# Nanobody substitutions against an Actinomycetota toxin

The target is a putative cytotoxic translational repressor, the toxin of a toxin-antitoxin stability system from Actinomycetota.

Target sequence: MTFYIVVTRTAGRQLAERLSESAATACVEFLFGPLADEPHRVGAPLRAPFTGQWRARRGEYRVRYRIDDANGIVYVLDIDHRR

Starting nanobody, numbered sequentially along the chain: EVQLVESGGGLVQPGGSLRLSCAASGRLFSLSALAWYRQAPGKGRELVAGITTEGGTAYADSVKGRFTISRDNAKNTLYLQMNSLRPEDTAVYYCVAQFGIYDTIYLYREEDFLYWGQGTLVTVSS

Backbone model:
């Protein structure tokens, strides 16, 4: 099932301002491809204190997100540069 | 640092034409779906025309055949060519952007567009 991706204000600023050009492009392709298609497979669930959220690692960045299975939506909460 | 800046609005007679332009930040432009929304006085915002990240287009039924959306990736500029203008086209026109939208049905979700220009007024009147 393909999920609808919502890029939150925080994640949007990170894409626009923090990532390199190549990293931002790769991240968008990941969000709207593999993440949208298989959000439970491409990342792993987080535990307390972030229970209910998920994280995927992709190259130089990691994506934190929440899955609304009932409505078929993935909320992209944060995109951070890996150390 | 993220900006959308509209231009080209003005007063035009019914049957006339205008071309709206929207200059966008390069990364925002290249990674986003882009659209024109409009808001007439006292009414809600509505999609006029949109173009997805990969080039799919959608038009409101009220403007089909009269308006054409296009983009120039070299200039990071979105255009709306408006022909055969009618008084009911009078509105503030907004350039909008959102990362990644790839299916035209989602262009109608105004709440998903994070980036909005200040708007340009189009008045169609005798």

All structures and effects on binding are computed estimates, untested by experiment.

## Arg27→Met and Leu114→Met

How does methionine fare in both CDR1 and CDR3? The calculation strongly disfavors it. In the parent sequence, binder Arg27 hydrogen-bonds to the backbone of target Leu15, Ala16 and Leu19 and forms a salt bridge with Glu21, while binder Leu114 rests against target Thr8 and Arg9. Methionine lacks arginine's polar group, but the mutant cannot be placed reliably and neither substitution is isolated.

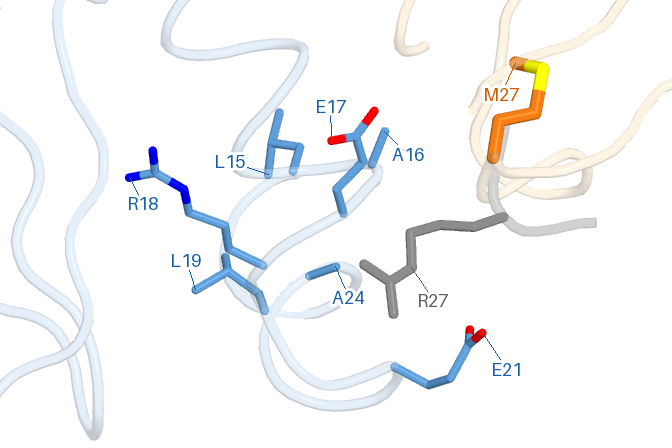
Arg27→Met overlaid on the parent pose near target Leu15 and Glu21, with the old side chain gray, the new orange and target residues blue. Throughout, dashed lines are the polar contacts of just the one model drawn; the text goes by what most predictions agree on, which may be fewer bonds.

## Tyr102→Ser and Asp112→Pro

What do serine and proline do in CDR3? They are computed to be very unfavorable. Binder Tyr102 originally meets target Phe32, and binder Asp112 hydrogen-bonds to target Tyr4. No dependable pose emerges, though serine lacks the ring and proline the carboxylate.

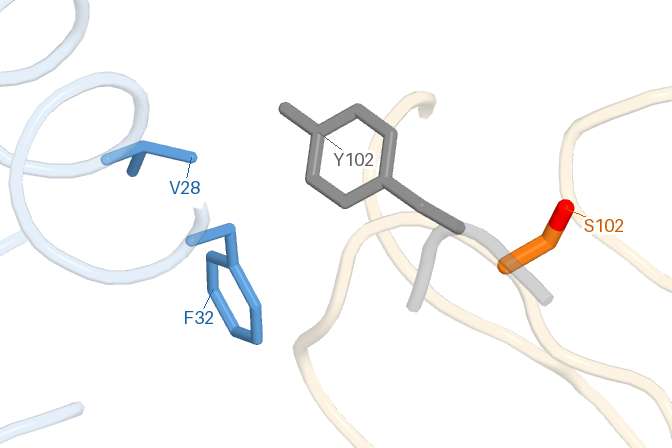
Tyr102→Ser beside target Val28 and Phe32.

## Phe99→Pro and Tyr102→Leu

What if two CDR3 aromatics become aliphatic? This mutant is heavily disfavored, and its placement is uncertain. Binder Phe99 had covered Gly12, Leu15 and Ala16 on a target helix, where the small glycine and alanine plausibly leave room for a ring.

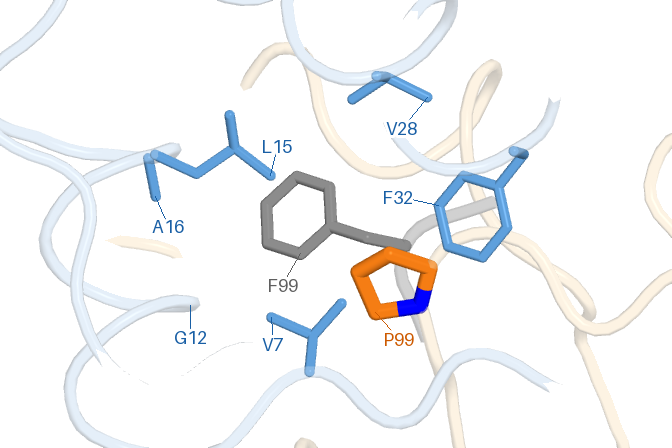
Phe99→Pro near target Gly12, Leu15 and Ala16.

## Gly100→Ser and Leu114→Phe

How does enlarging two CDR3 residues turn out? The computed effect is strongly unfavorable. Binder Gly100 only grazes target Val28 and Phe32, and binder Leu114 lies against a target loop. Crowding at either site is possible, but there is no reliable pose to check.

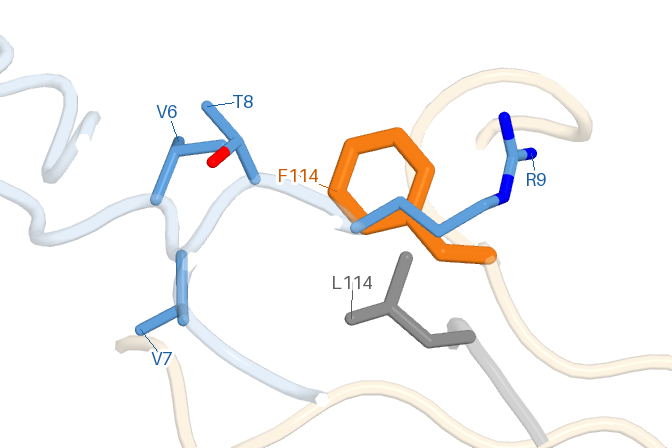
Leu114→Phe near target Thr8 and Arg9.

## Leu31→Ile

Does moving a methyl branch in CDR1 matter? Yes, the calculation sharply disfavors it. Binder Leu31 nestles against Ala24, Thr25 and Val28 on a target helix. Branching nearer the backbone may spoil that fit, although isoleucine's contacts are unresolved.

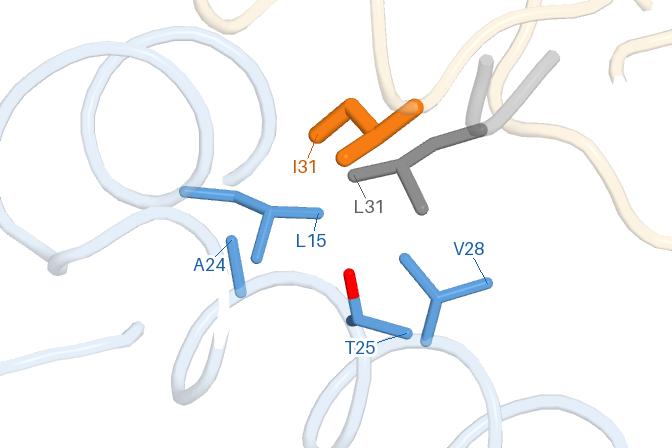
Leu31→Ile beside target Ala24, Thr25 and Val28.

## Arg27→Val and Leu114→Ile

What about beta-branched residues at these positions? They are computed to be unfavorable. Valine cannot reproduce arginine's hydrogen bonds, and isoleucine reshapes the surface facing target Thr8 and Arg9. With the pose uncertain, either could matter.

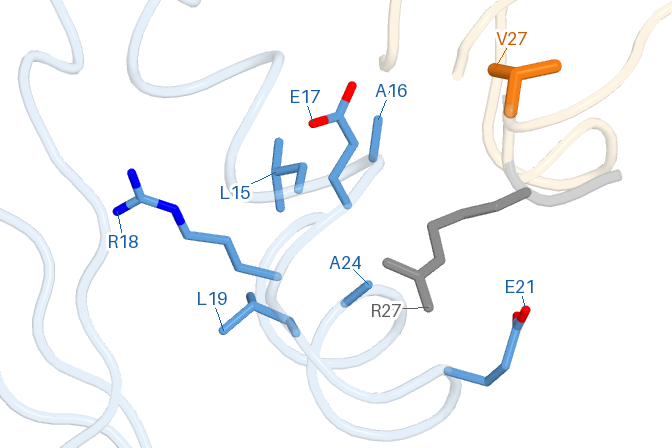
Arg27→Val overlaid on the parent pose near target Ala16, Leu19 and Glu21.

## Gly100→His and Leu114→Phe

How does Phe114 fare alongside histidine? This pair is also strongly disfavored, with no trustworthy pose. Phenylalanine may fit target Thr8 and Arg9 less well than leucine, but both mutants carrying it also lose the binder's flexible Gly100.

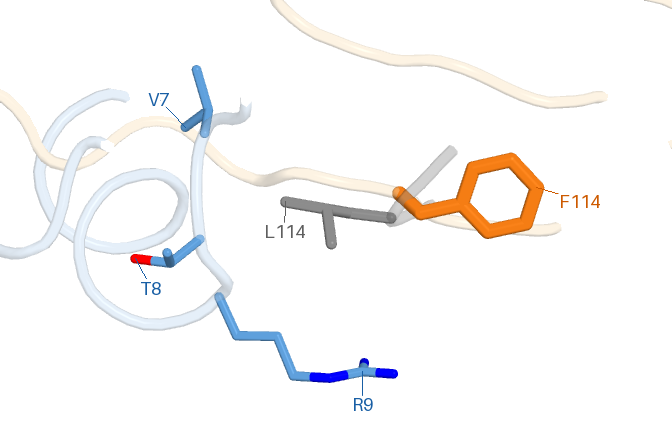
Leu114→Phe overlaid on the parent pose near target Val7, Thr8 and Arg9.

## Tyr106→Gln and Leu114→Pro

What follows from glutamine and proline in CDR3? The calculation disfavors them. Glutamine removes a ring that lay against target Tyr4, while proline constrains the backbone facing target Arg9. The new contacts cannot be assigned.

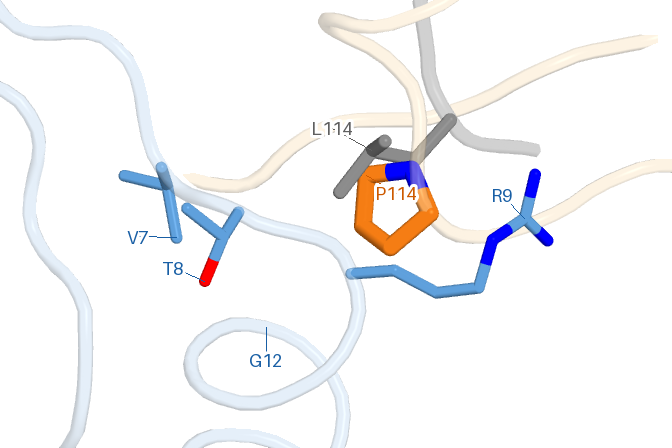
Leu114→Pro near target Thr8, Arg9 and Gly12.

## Ile101→Gly

What happens when this CDR3 side chain is removed? The calculation strongly favors it, and Gly101 enters the parent sequence. Both residues merely brush target Phe32, so the gains lie elsewhere: binder Ile105 now meets target Tyr4, and binder Tyr106 packs against target Ile5 and hydrogen-bonds to its backbone. Glycine's flexibility may let the loop settle along this strand.

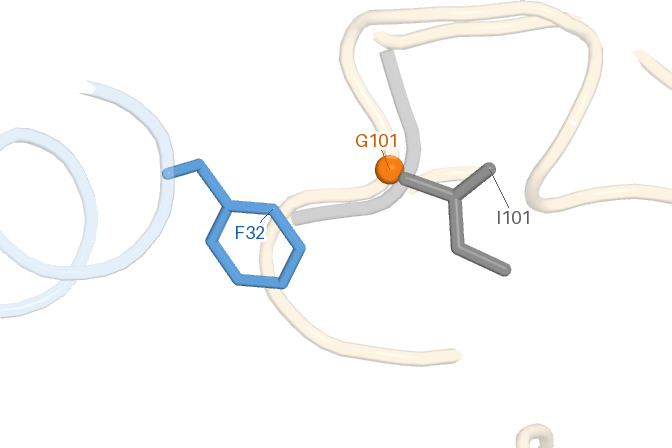
Ile101→Gly beside target Phe32.

## Phe99→Ile and Gly100→Val

How does the neighboring stretch respond to beta branching? The mutant is computed to be highly unfavorable and has no clear pose. Losing the ring over target Gly12, Leu15 and Ala16 could contribute, as could stiffening the loop.

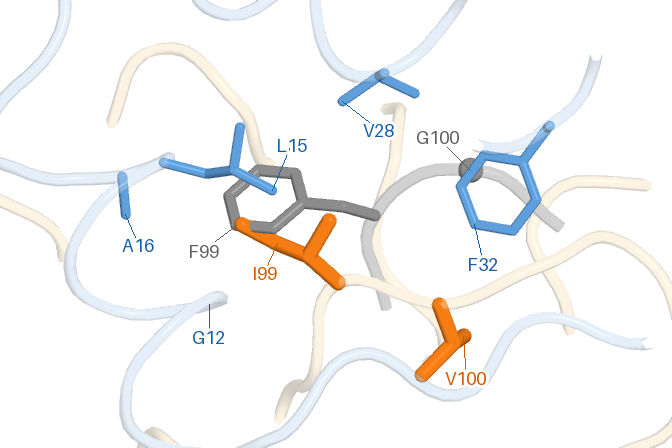
Phe99→Ile and Gly100→Val near target Gly12, Leu15, Ala16, Val28 and Phe32.

## Phe99→Val and Gly100→Tyr

What if the ring moves one position along? The calculation strongly disfavors this too. The mutant's placement is unresolved, but valine may cover too little of the target helix, and tyrosine may crowd target Val28 and Phe32.

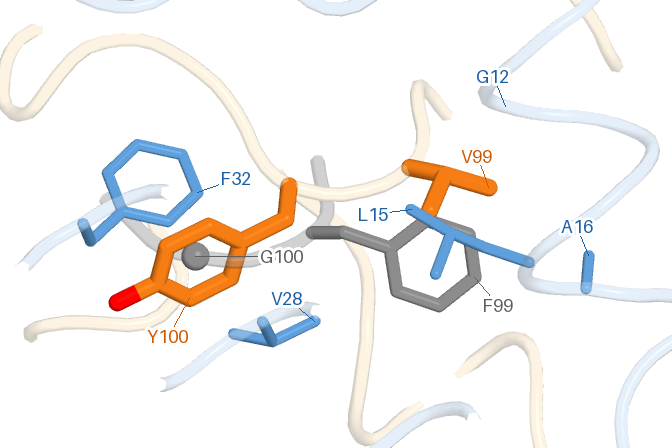
Phe99→Val and Gly100→Tyr near target Leu15, Val28 and Phe32.

## Ser30→Arg and Gln98→Lys

What do positive charges in CDR1 and CDR3 do? They are computed to be favorable, and both join the parent sequence. Neither original residue touches the target consistently. Binder Arg30 now forms a salt bridge with target Glu21 and a hydrogen bond with Thr25, while binder Lys98 hydrogen-bonds to target Tyr4. Binder Arg27 also pairs with that glutamate, though binder Asp112 loses its packing against the tyrosine. Longer reach to polar partners probably helps, but the credit cannot be divided.

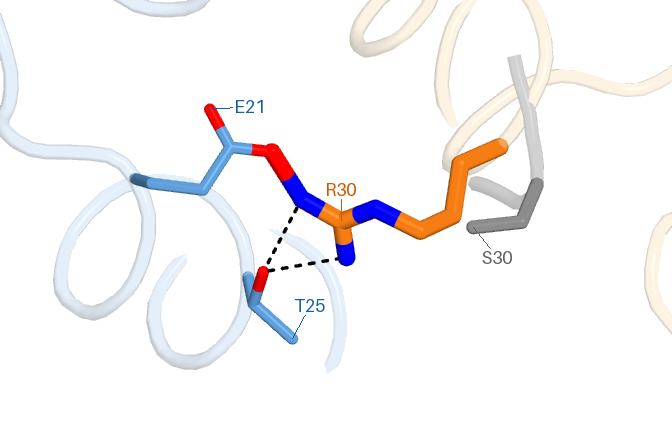
Ser30→Arg beside target Glu21 and Thr25.

## Phe99→Leu

How does leucine compare with phenylalanine here? It is disfavored by the calculation. Leucine keeps contact with target Gly12 and Leu15 but loses Ala16, suggesting that the broader ring spans this patch better. Binder Leu28 gains packing nearby, while binder Arg27 loses its salt bridge.

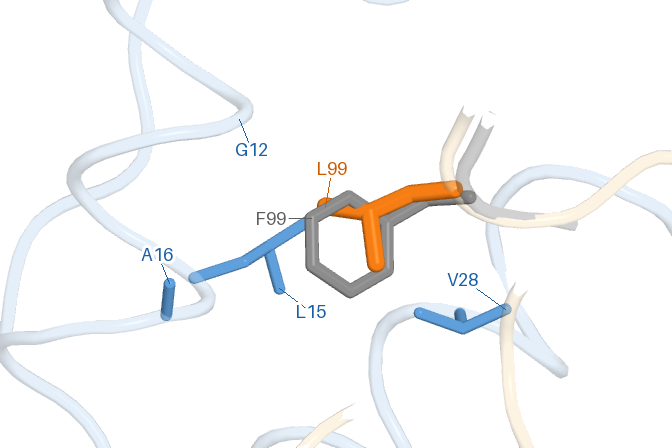
Phe99→Leu near target Gly12, Leu15 and Ala16.

## Ser32→Leu and Tyr102→Arg

What comes of leucine in CDR1 with arginine in CDR3? The calculation favors the pair, which is carried forward. Neither new residue holds a steady target contact, and tyrosine's packing against target Phe32 disappears. Binder Leu28 gains contact with target Glu21 and Ala24, binder Arg27 loses some contacts, and framework Glu1 approaches the like-charged target Glu17. These mixed shifts do not explain the gain.

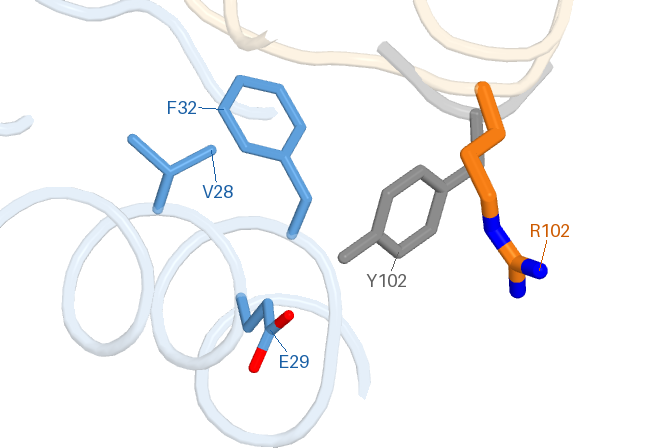
Tyr102→Arg near target Val28, Glu29 and Phe32.

## Gly101→Ala and Asp112→Pro

How does a more constrained CDR3 fare? It is computed to be strongly unfavorable. Proline loses aspartate's hydrogen bond to target Tyr4 and its contact with Val6, while alanine still only grazes target Phe32. Binder Ile105 and Phe99 also lose packing, suggesting a wider loop shift.

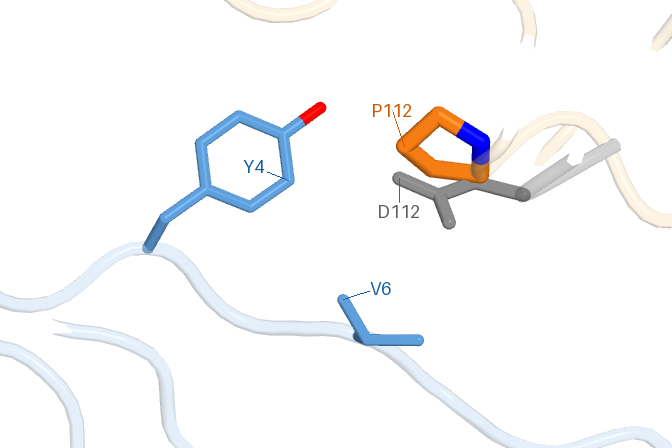
Asp112→Pro beside target Tyr4 and Val6.

## Tyr115→Lys

Does lysine at the end of CDR3 make a difference? The computed effect is about neutral, so the parent sequence stays. Tyrosine only skims target Gly12 and Arg13, and lysine makes no lasting contact, so there is probably little to lose.

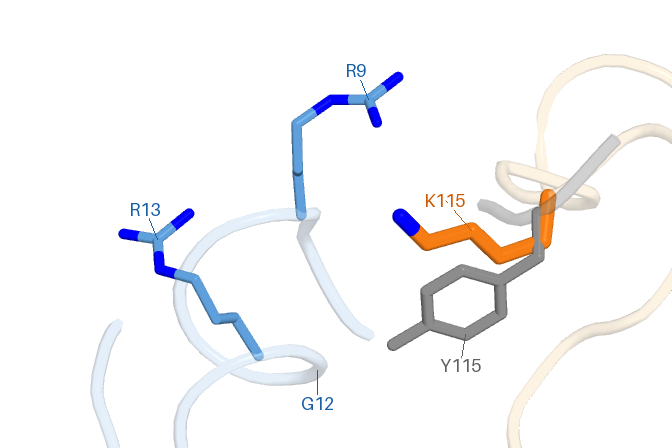
Tyr115→Lys near target Arg9, Gly12 and Arg13.

## Leu31→Tyr and Gly100→Asp

What about a CDR1 ring and a CDR3 acid? The calculation heavily disfavors them. Binder Tyr31 reaches target Val28 and hydrogen-bonds to Glu29, but gives up Ala24. Despite some gains elsewhere, binder Arg30 loses its bond to target Thr25, and binder Phe99 loses target Ala16. Placing aspartate's charge near the hydrophobic target Phe32 may also be costly.

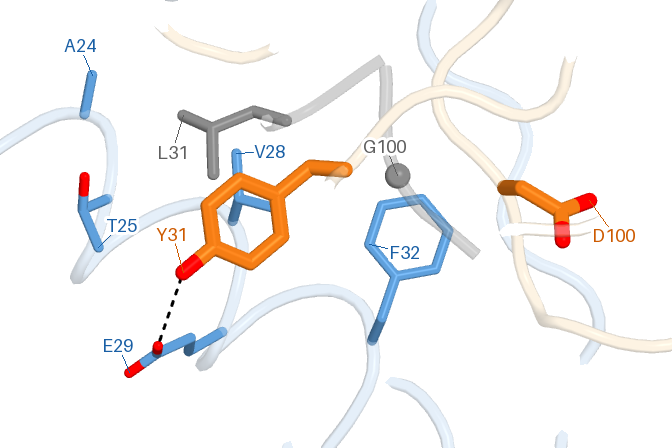
Leu31→Tyr and Gly100→Asp near target Thr25, Val28, Glu29 and Phe32.

## Arg27→Asp

What does reversing this CDR1 charge do? The calculation is essentially indifferent, and Arg27 stays. Aspartate trades hydrogen bonds to the backbone of target Ala16 and Leu19 for contact with Glu21. Binder Leu28 gains packing against target Ala16, which may compensate.

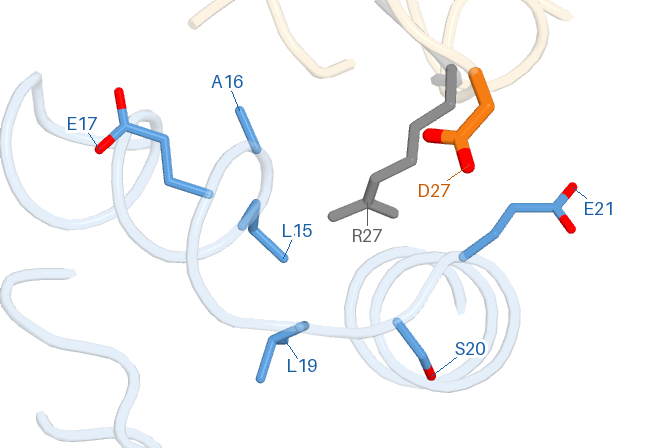
Arg27→Asp near target Ala16, Leu19 and Glu21.

## What this target wants from a binder

The best design, strongly favored over the start by the calculation, carries Ser30→Arg, Ser32→Leu, Gln98→Lys, Ile101→Gly and Tyr102→Arg.

Final sequence: EVQLVESGGGLVQPGGSLRLSCAASGRLFRLLALAWYRQAPGKGRELVAGITTEGGTAYADSVKGRFTISRDNAKNTLYLQMNSLRPEDTAVYYCVAKFGGRDTIYLYREEDFLYWGQGTLVTVSS

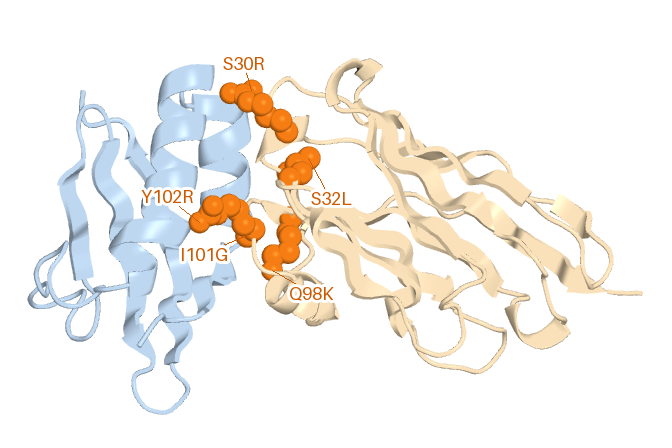
The final complex, with the target pale blue, the binder pale orange and side chains differing from the start as orange spheres.

The predictions favor closely fitted hydrophobic side chains on the target helices: phenylalanine at binder position 99 and leucine at 31. They favor glycine at 101, with binder Ile105 and Tyr106 lying along the target strand at Tyr4 and Ile5. Long, positive side chains at 30 and 98 are favored as a pair, reaching target Glu21, Thr25 and Tyr4.

Keeping binder Gly100, Asp112 and Leu114 also looks preferable, although each is replaced only in double mutants. Positions 27 and 115 tolerate aspartate and lysine, respectively, in the final design. The predictions argue against CDR3 prolines, side chains at 100, and reshaping the residues at 31 and 99, even conservatively.